The target was a CHRD domain-containing protein from Bacteroidota.

Target sequence: MCYVRVTSDKQVYAKLTVSNLETSDALTAAHIHKGAAGVNGGVLLGIYGAGSEFGTTKILSIDDATLTSLTNDAIYVYAHSTAKLGGIVRGQIR

Starting minibinder sequence: GSNISFDELEKLVESMSEEEKLAIIVKFIKDEFGDEIDIEKMLREQGVKEVSIEAVKDEDGEPFVSMLLRFKNDIFFAKNRAEDFLKVVEELQ

Modelled complex:
């Protein structure tokens, strides 16, 4: 499950949980990326830097360029794990 | 939870009024954020500019809903499993 709130005063509230994770696997990080469906893009904003952070609400200050990209570009959320360092869950937001 | 086909989910979503969609999205925000976000204050002070819910599939074909709630100064994006969406729909009936 994924929630992203973008405010006009340049804050992002984000909360992400991953269900059905294999017992031998562990979450490691999550990011928002720029990219349309099926297109891999670079990191736009980091949400989580450790598996223990998943399920918490992050409040992140962003710059004007990031706000513009979050509001106008196609973006997706990507969760990374020990078994899949390139990511295991991709949620297209827009 | 109920098993729903993508076509059934899509038809359910298409049958909903904007008022029903708003109530569902607000419920999801309240359940997930509790006191961290004062959604009632945002409803009163900013006004709702856009509400949408769409049935979507992930890469494995699993059904999800993609939800958007736009206020004057804030945009919420949410993506939830169809199973969790249906539970909220049932709770609000």
């Amino acid at each position: 499950m994924c929630y992203v709130r973008v405010t006009s005063d340049k804050q992002v509230y984000a909360k992400l949980t991953v269900s059905n994770l294999e017992t031998s696997d562990a979450l490691t990080a999550a990011h928002i990326h720029k990219g349309a469906a099926g297109v891999n893009g670079g990191v736009l904003l980091g949400i989580y830097g450790a598996g223990s952070e998943f399920g918490t609400t992050k409040i992140l200050s962003i710059d004007d360029a990031t706000l513009t990209s979050l509001t106008n570009d196609a973006i997706y959320v990507y969760a990374h794990s020990t078994a899949k360092l390139g990511g295991i869950v991709r949620g297209q937001i827009r | 939870g109920s098993n729903i086909s993508f076509d059934e989910l899509e038809k359910l979503v298409e049958s909903m009024s904007e008022e029903e969609k708003l109530a569902i999205i607000v419920k999801f925000i309240k359940d997930e954020f509790g006191d961290e976000i004062d959604i009632e204050k945002m409803l009163r002070e900013q006004g709702v500019k856009e509400v949408s819910i769409e049935a979507v599939k992930d890469e494995d074909g699993e059904p999800f809903v993609s939800m958007l709630l736009r206020f004057k100064n804030d945009i919420f994006f949410a993506k939830n499993r169809a199973e969790d969406f249906l539970k909220v729909v049932e709770e609000l009936q």

All structures and binding outcomes below are computational predictions, and none came from an experiment.

Bearing the L68E and F77L substitutions, the binder was predicted to bind about as strongly as the starting design. On binder strand 2, E68 formed a salt bridge with target R94, where leucine had made no steady contact. On strand 3, L77 retained the backbone hydrogen bond to target V4 and the packing against I93, but lost the phenylalanine's packing against V4 and R94. Gain and loss may have cancelled, and the starting design remained the running best.

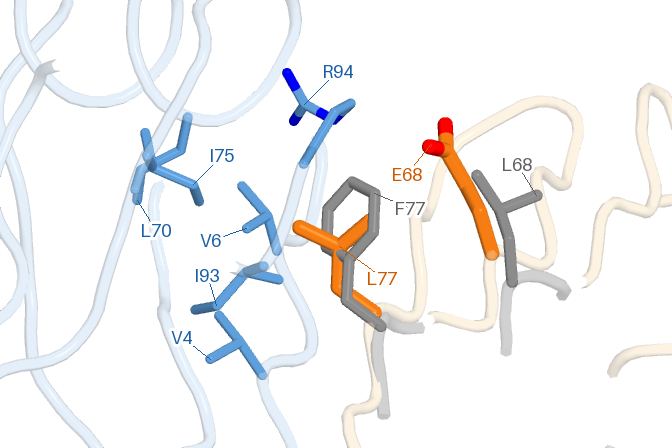
L68E and F77L near target V4, I93 and R94, with old side chains in gray, new ones in orange and target residues in blue. In every panel, a dashed line is a polar contact in that particular model; some don't hold up in repeat predictions, and the text doesn't count them.

For A78E, the prediction was weaker binding. The strand 3 alanine had rested against target Y3, whereas glutamate lay against M1 in a shifted pose. Binder E32 also lost its packing with target Y3 and its backbone hydrogen bond to K15. A longer, charged side chain probably fitted poorly beside the tyrosine ring.

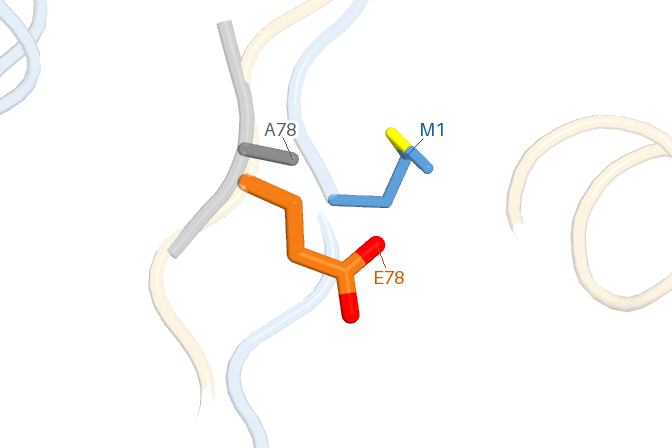
A78E beside target M1, with the old binder overlaid on the new pose.

According to the structural model, D60N left binding essentially unaffected. Neither aspartate nor asparagine made steady contact with the target from this binder loop, so removing the charge likely mattered little.

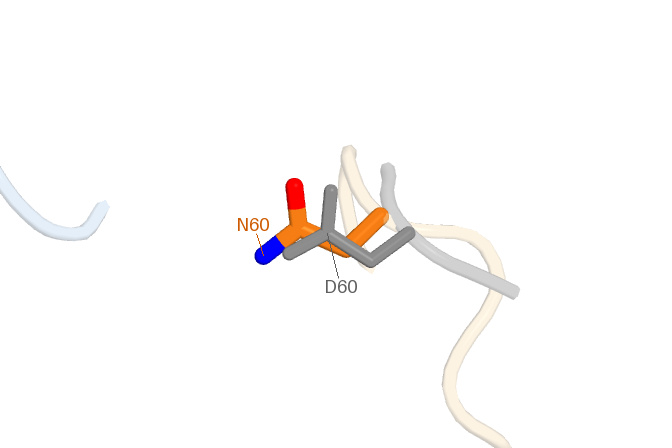
D60N, with no target residue near enough to draw.

The I25S variant was expected to keep the affinity of the running best. This helix 2 position had no stable contact with the target as either a hydrophobic or a small polar residue.

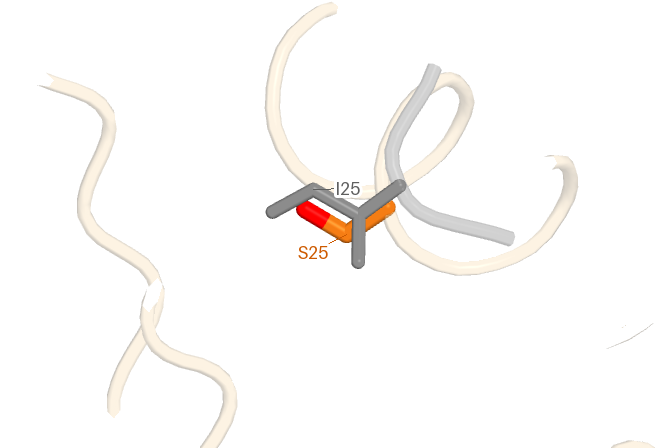
I25S, with no target residue within drawing range.

Together, F76Y and F77W seemed to hurt predicted binding. The original strand 3 phenylalanines had packed against target R5 (from F76) and target V4, I93 and R94 (from F77). The variant could not be placed reliably on the target, so its contacts offered no explanation. Added bulk may have crowded the paired strands, but neither substitution was tested alone.

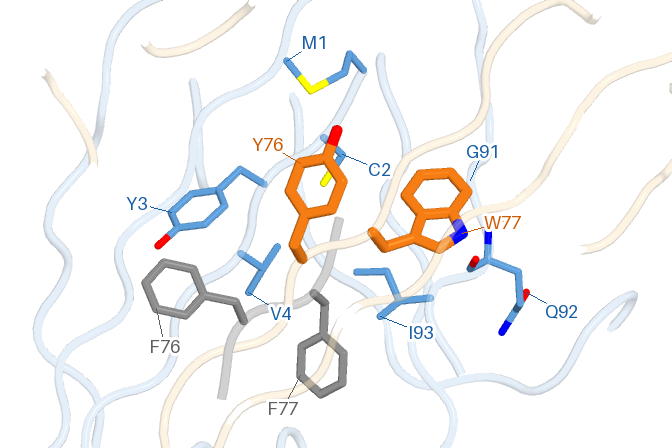
F76Y and F77W with target M1 to V4 and G91 to I93.

With R81Y, the binder was predicted to bind with much the same strength. The strand 3 arginine had only grazed target S19, while tyrosine packed against it and hydrogen-bonded to its side chain and backbone. These additions at the edge of the site brought no evident benefit, and R81 stayed.

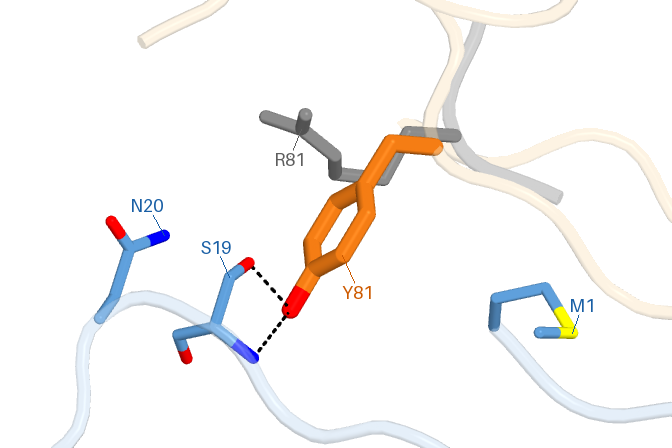
R81Y near target M1, S19 and N20.

Modelling indicated that E32Q with F77Q made the binder bind no differently. On helix 2, Q32 gave up the salt bridge and packing with target K15, kept the backbone hydrogen bond to it, and packed against M1 and Y3. Q77 maintained the backbone pairing with target V4 and the contact with I93, and hydrogen-bonded to R94. Neither the salt bridge nor the aromatic ring appeared indispensable, although the new contacts may have compensated.

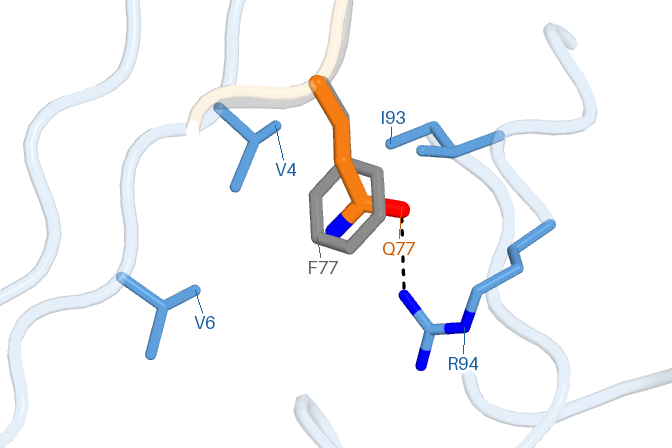
F77Q among target V4, V6, I93 and R94.

The structural model indicated that E32R with N80F decreased binding. R32 lost the glutamate's interactions with target Y3 and K15 and lay against M1. On strand 3, F80 also packed against target M1, which asparagine had only brushed. Since the variant with neutral Q32 had been tolerated, a positive charge near target K15 was a plausible cause, though the bulk of F80 could also have contributed.

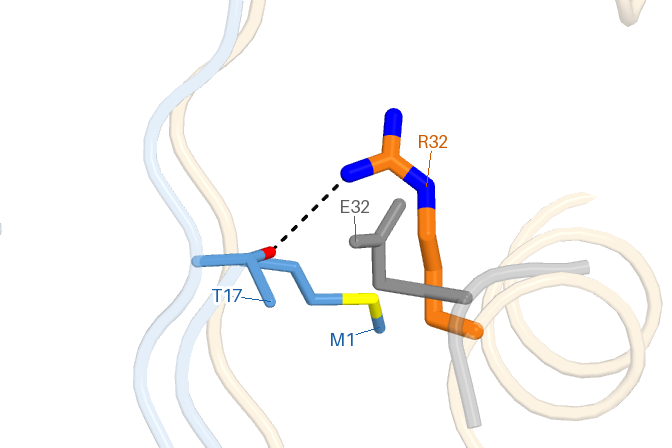
E32R near target M1 and T17, with the old binder superimposed on the new pose.

The variant carrying F33W and K79L was predicted to gain affinity. On helix 2, F33 had packed against target Y3, K15 and T57. The larger tryptophan spread across target Y3, V4, R5, Y13, A14 and K15 and hydrogen-bonded to T57. On strand 3, L79 kept the lysine's backbone hydrogen bond to target C2. Broader coverage of the target's sheet was the likeliest explanation, although the substitutions were not separated. This variant became the running best.

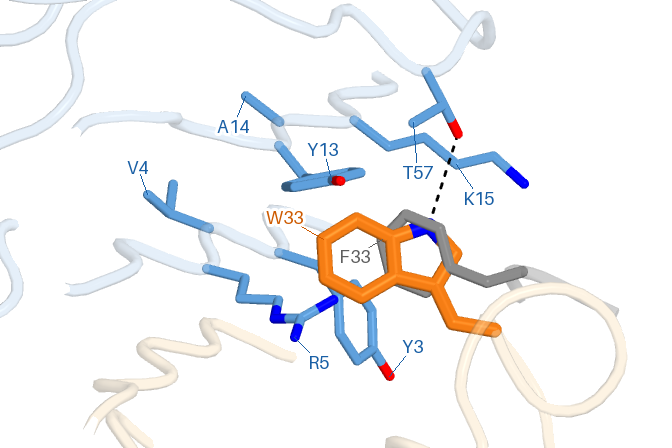
F33W against target Y3, V4, R5, Y13, A14, K15 and T57.

The F28M substitution appeared to help predicted binding. Phenylalanine had packed against target Y3 from helix 2, and methionine scarcely reached it. However, binder I29 now packed against Y3, binder E32 regained a backbone hydrogen bond to target K15 that the previous variant had lost, and binder E36 met target T57. The slimmer, flexible side chain may have let the helix settle better on the sheet. F28M was carried into the running best.

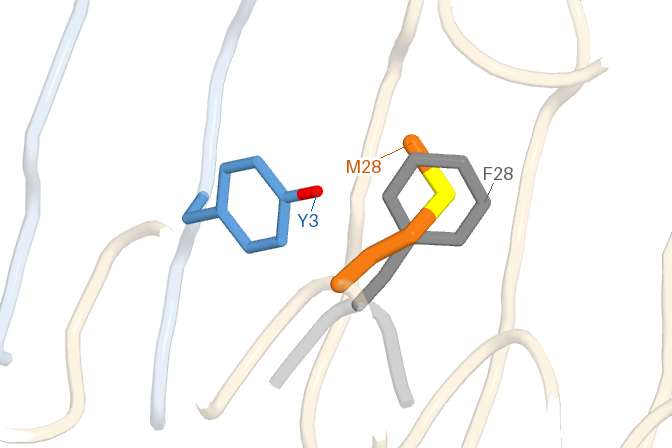
F28M beside target Y3.

Bearing F76K and A78V, the binder was predicted to bind far less strongly. K76 exchanged the phenylalanine's packing on target R5 for contact with Y3, and placed its positive charge close to R5. V78 still touched target Y3, but binder W33 lost its packing with target V4 and R5. Charge repulsion probably contributed, and the branched valine may have added crowding.

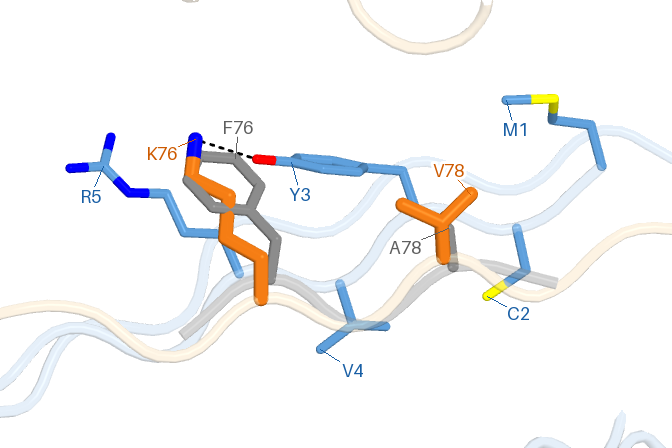
F76K and A78V along target M1 to R5.

E59S was computed to make the binder bind neither better nor worse. The loop glutamate had packed against target R90, whereas serine only skimmed I88, V89 and R90. That peripheral contact seemed dispensable, but the running best retained E59.

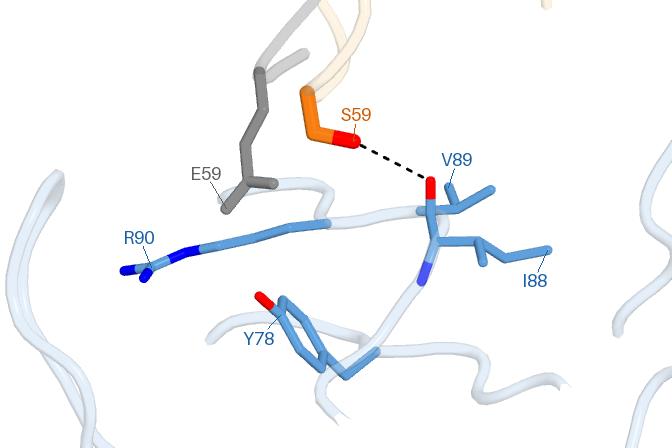
E59S near target Y78, I88, V89 and R90.

According to the model, D60N on the updated running best left binding about the same. As before, neither residue at this loop position engaged the target consistently.

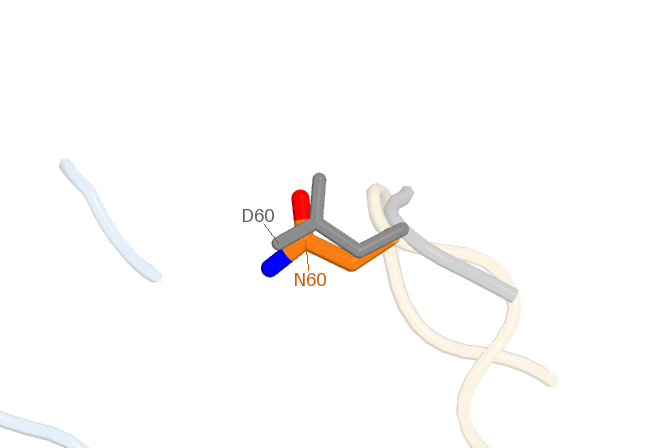
D60N, with no target residue sufficiently close to be shown.

The variant combining F76Q and L79K was expected to lose affinity. Q76 hydrogen-bonded to the backbone of target V4 but no longer packed against R5. K79, a return to the starting residue, preserved the leucine's backbone bond to target C2 and its contact with G91. The contacts pointed more toward the missing ring over R5, although a cost from losing the hydrophobic leucine could not be excluded.

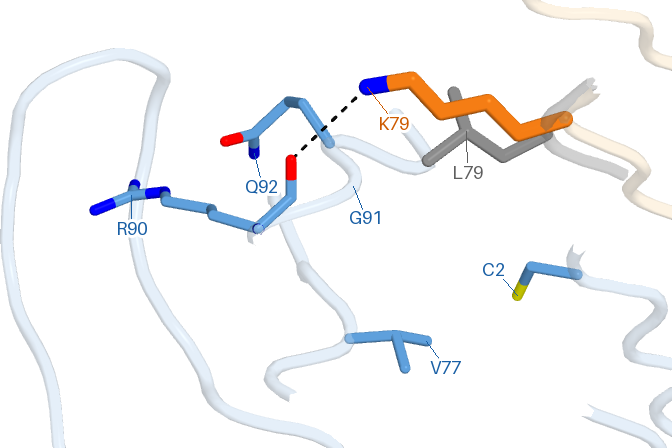
L79K near target C2, V77, R90, G91 and Q92.

The I37L and R81K substitutions seemed to do little to predicted binding. In the loop after helix 2, leucine made only glancing contact with target R5, against which isoleucine had packed. K81 reproduced the arginine's hydrogen bond to target S19. These conservative replacements were tolerated but not retained.

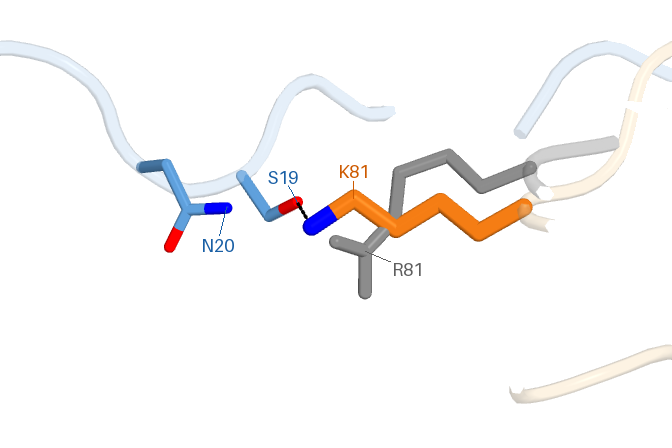
R81K beside target S19 and N20.

With L79V and R81H, the binder's computed binding strength was roughly unchanged. V79 kept the backbone bond to target C2 and the packing against G91, suggesting that a smaller aliphatic residue sufficed. H81 lost the hydrogen bond to target S19, a further sign that this contact contributed little. Neither substitution was kept.

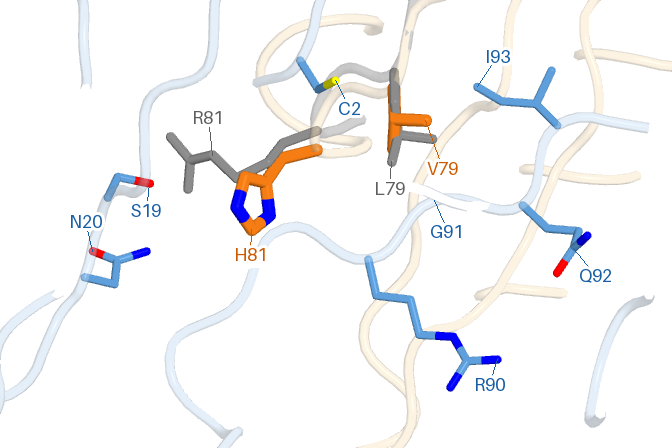
L79V and R81H with target C2, S19, N20 and R90 to I93.

For M42L with I75V, the prediction was similar binding. On helix 3, leucine largely withdrew from target R5, which methionine had packed against. On strand 3, V75 held the backbone hydrogen bond to target V6 and packed against that residue instead of T71. The strand pairing survived, and the running best stood.

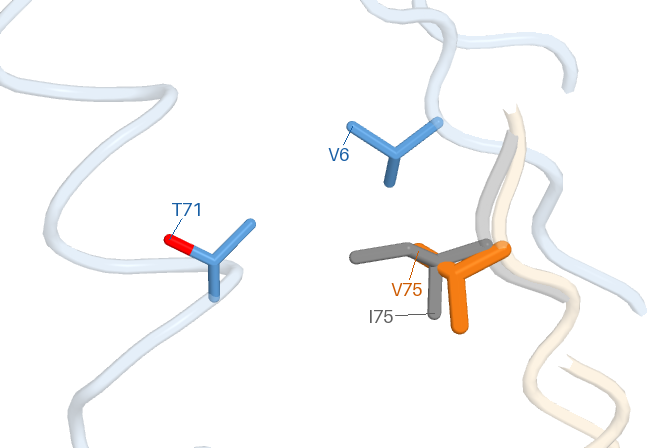
I75V near target V6 and T71.

In the structural model, S66R with F77L increased binding. On strand 2, R66 replaced the serine's hydrogen bond to the backbone of target I93 with packing against that residue. L77 kept its backbone bond to target V4 and its packing with R94, but lost the phenylalanine's packing with V4, V6 and I93. Binder L79 now reached target I93 as well, while binder R70 came close to the like-charged target R94. Repacking around I93 may have outweighed the losses. F77L had brought no gain alongside L68E, which hinted at a role for R66, but the backgrounds differed and neither substitution was isolated.

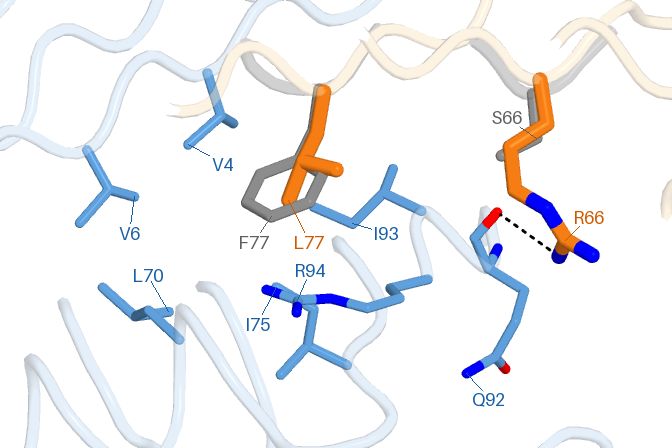
S66R and F77L among target V4, V6, L70, I75, Q92, I93 and R94.

This variant was the best overall. It carried F28M, F33W, S66R, F77L and K79L, had a confidently modelled interface, and was predicted to bind far better than the starting design.

Final sequence: GSNISFDELEKLVESMSEEEKLAIIVKMIKDEWGDEIDIEKMLREQGVKEVSIEAVKDEDGEPFVRMLLRFKNDIFLALNRAEDFLKVVEELQ

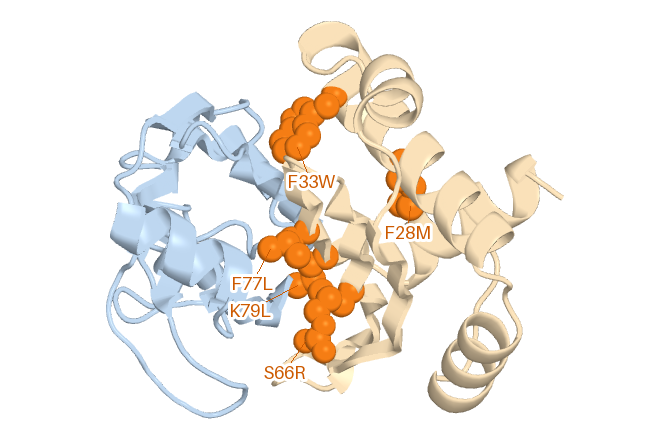
The final complex, with the target in pale blue, the binder in pale orange and side chains that differ from the start as orange spheres.

Overall, the predictions favored a binder that extended the target's sheet, with the backbones of binder residues 73, 75, 77 and 79 hydrogen-bonded to target S8, V6, V4 and C2. Over the sheet, they favored tryptophan at binder position 33, reaching from target Y3 to K15 and T57, and methionine over phenylalanine at 28, with binder I29 against target Y3. Target R5 was best served by phenylalanine at binder position 76, with binder D74 supplying a salt bridge. Alanine suited position 78 beside target Y3, and glutamate or glutamine suited position 32 near target K15. Around target G91, I93 and R94, the favored combination was an aliphatic residue at binder position 79, leucine at 77 and arginine at 66.

The predictions disfavored glutamate at binder position 78. They also argued against replacing F76, enlarging F77, or placing positive charge at 76 or 32 beside target R5 or K15, although these inferences rested on paired substitutions. The replacements tried at binder positions 25, 37, 42, 59, 60 and 81 made little predicted difference.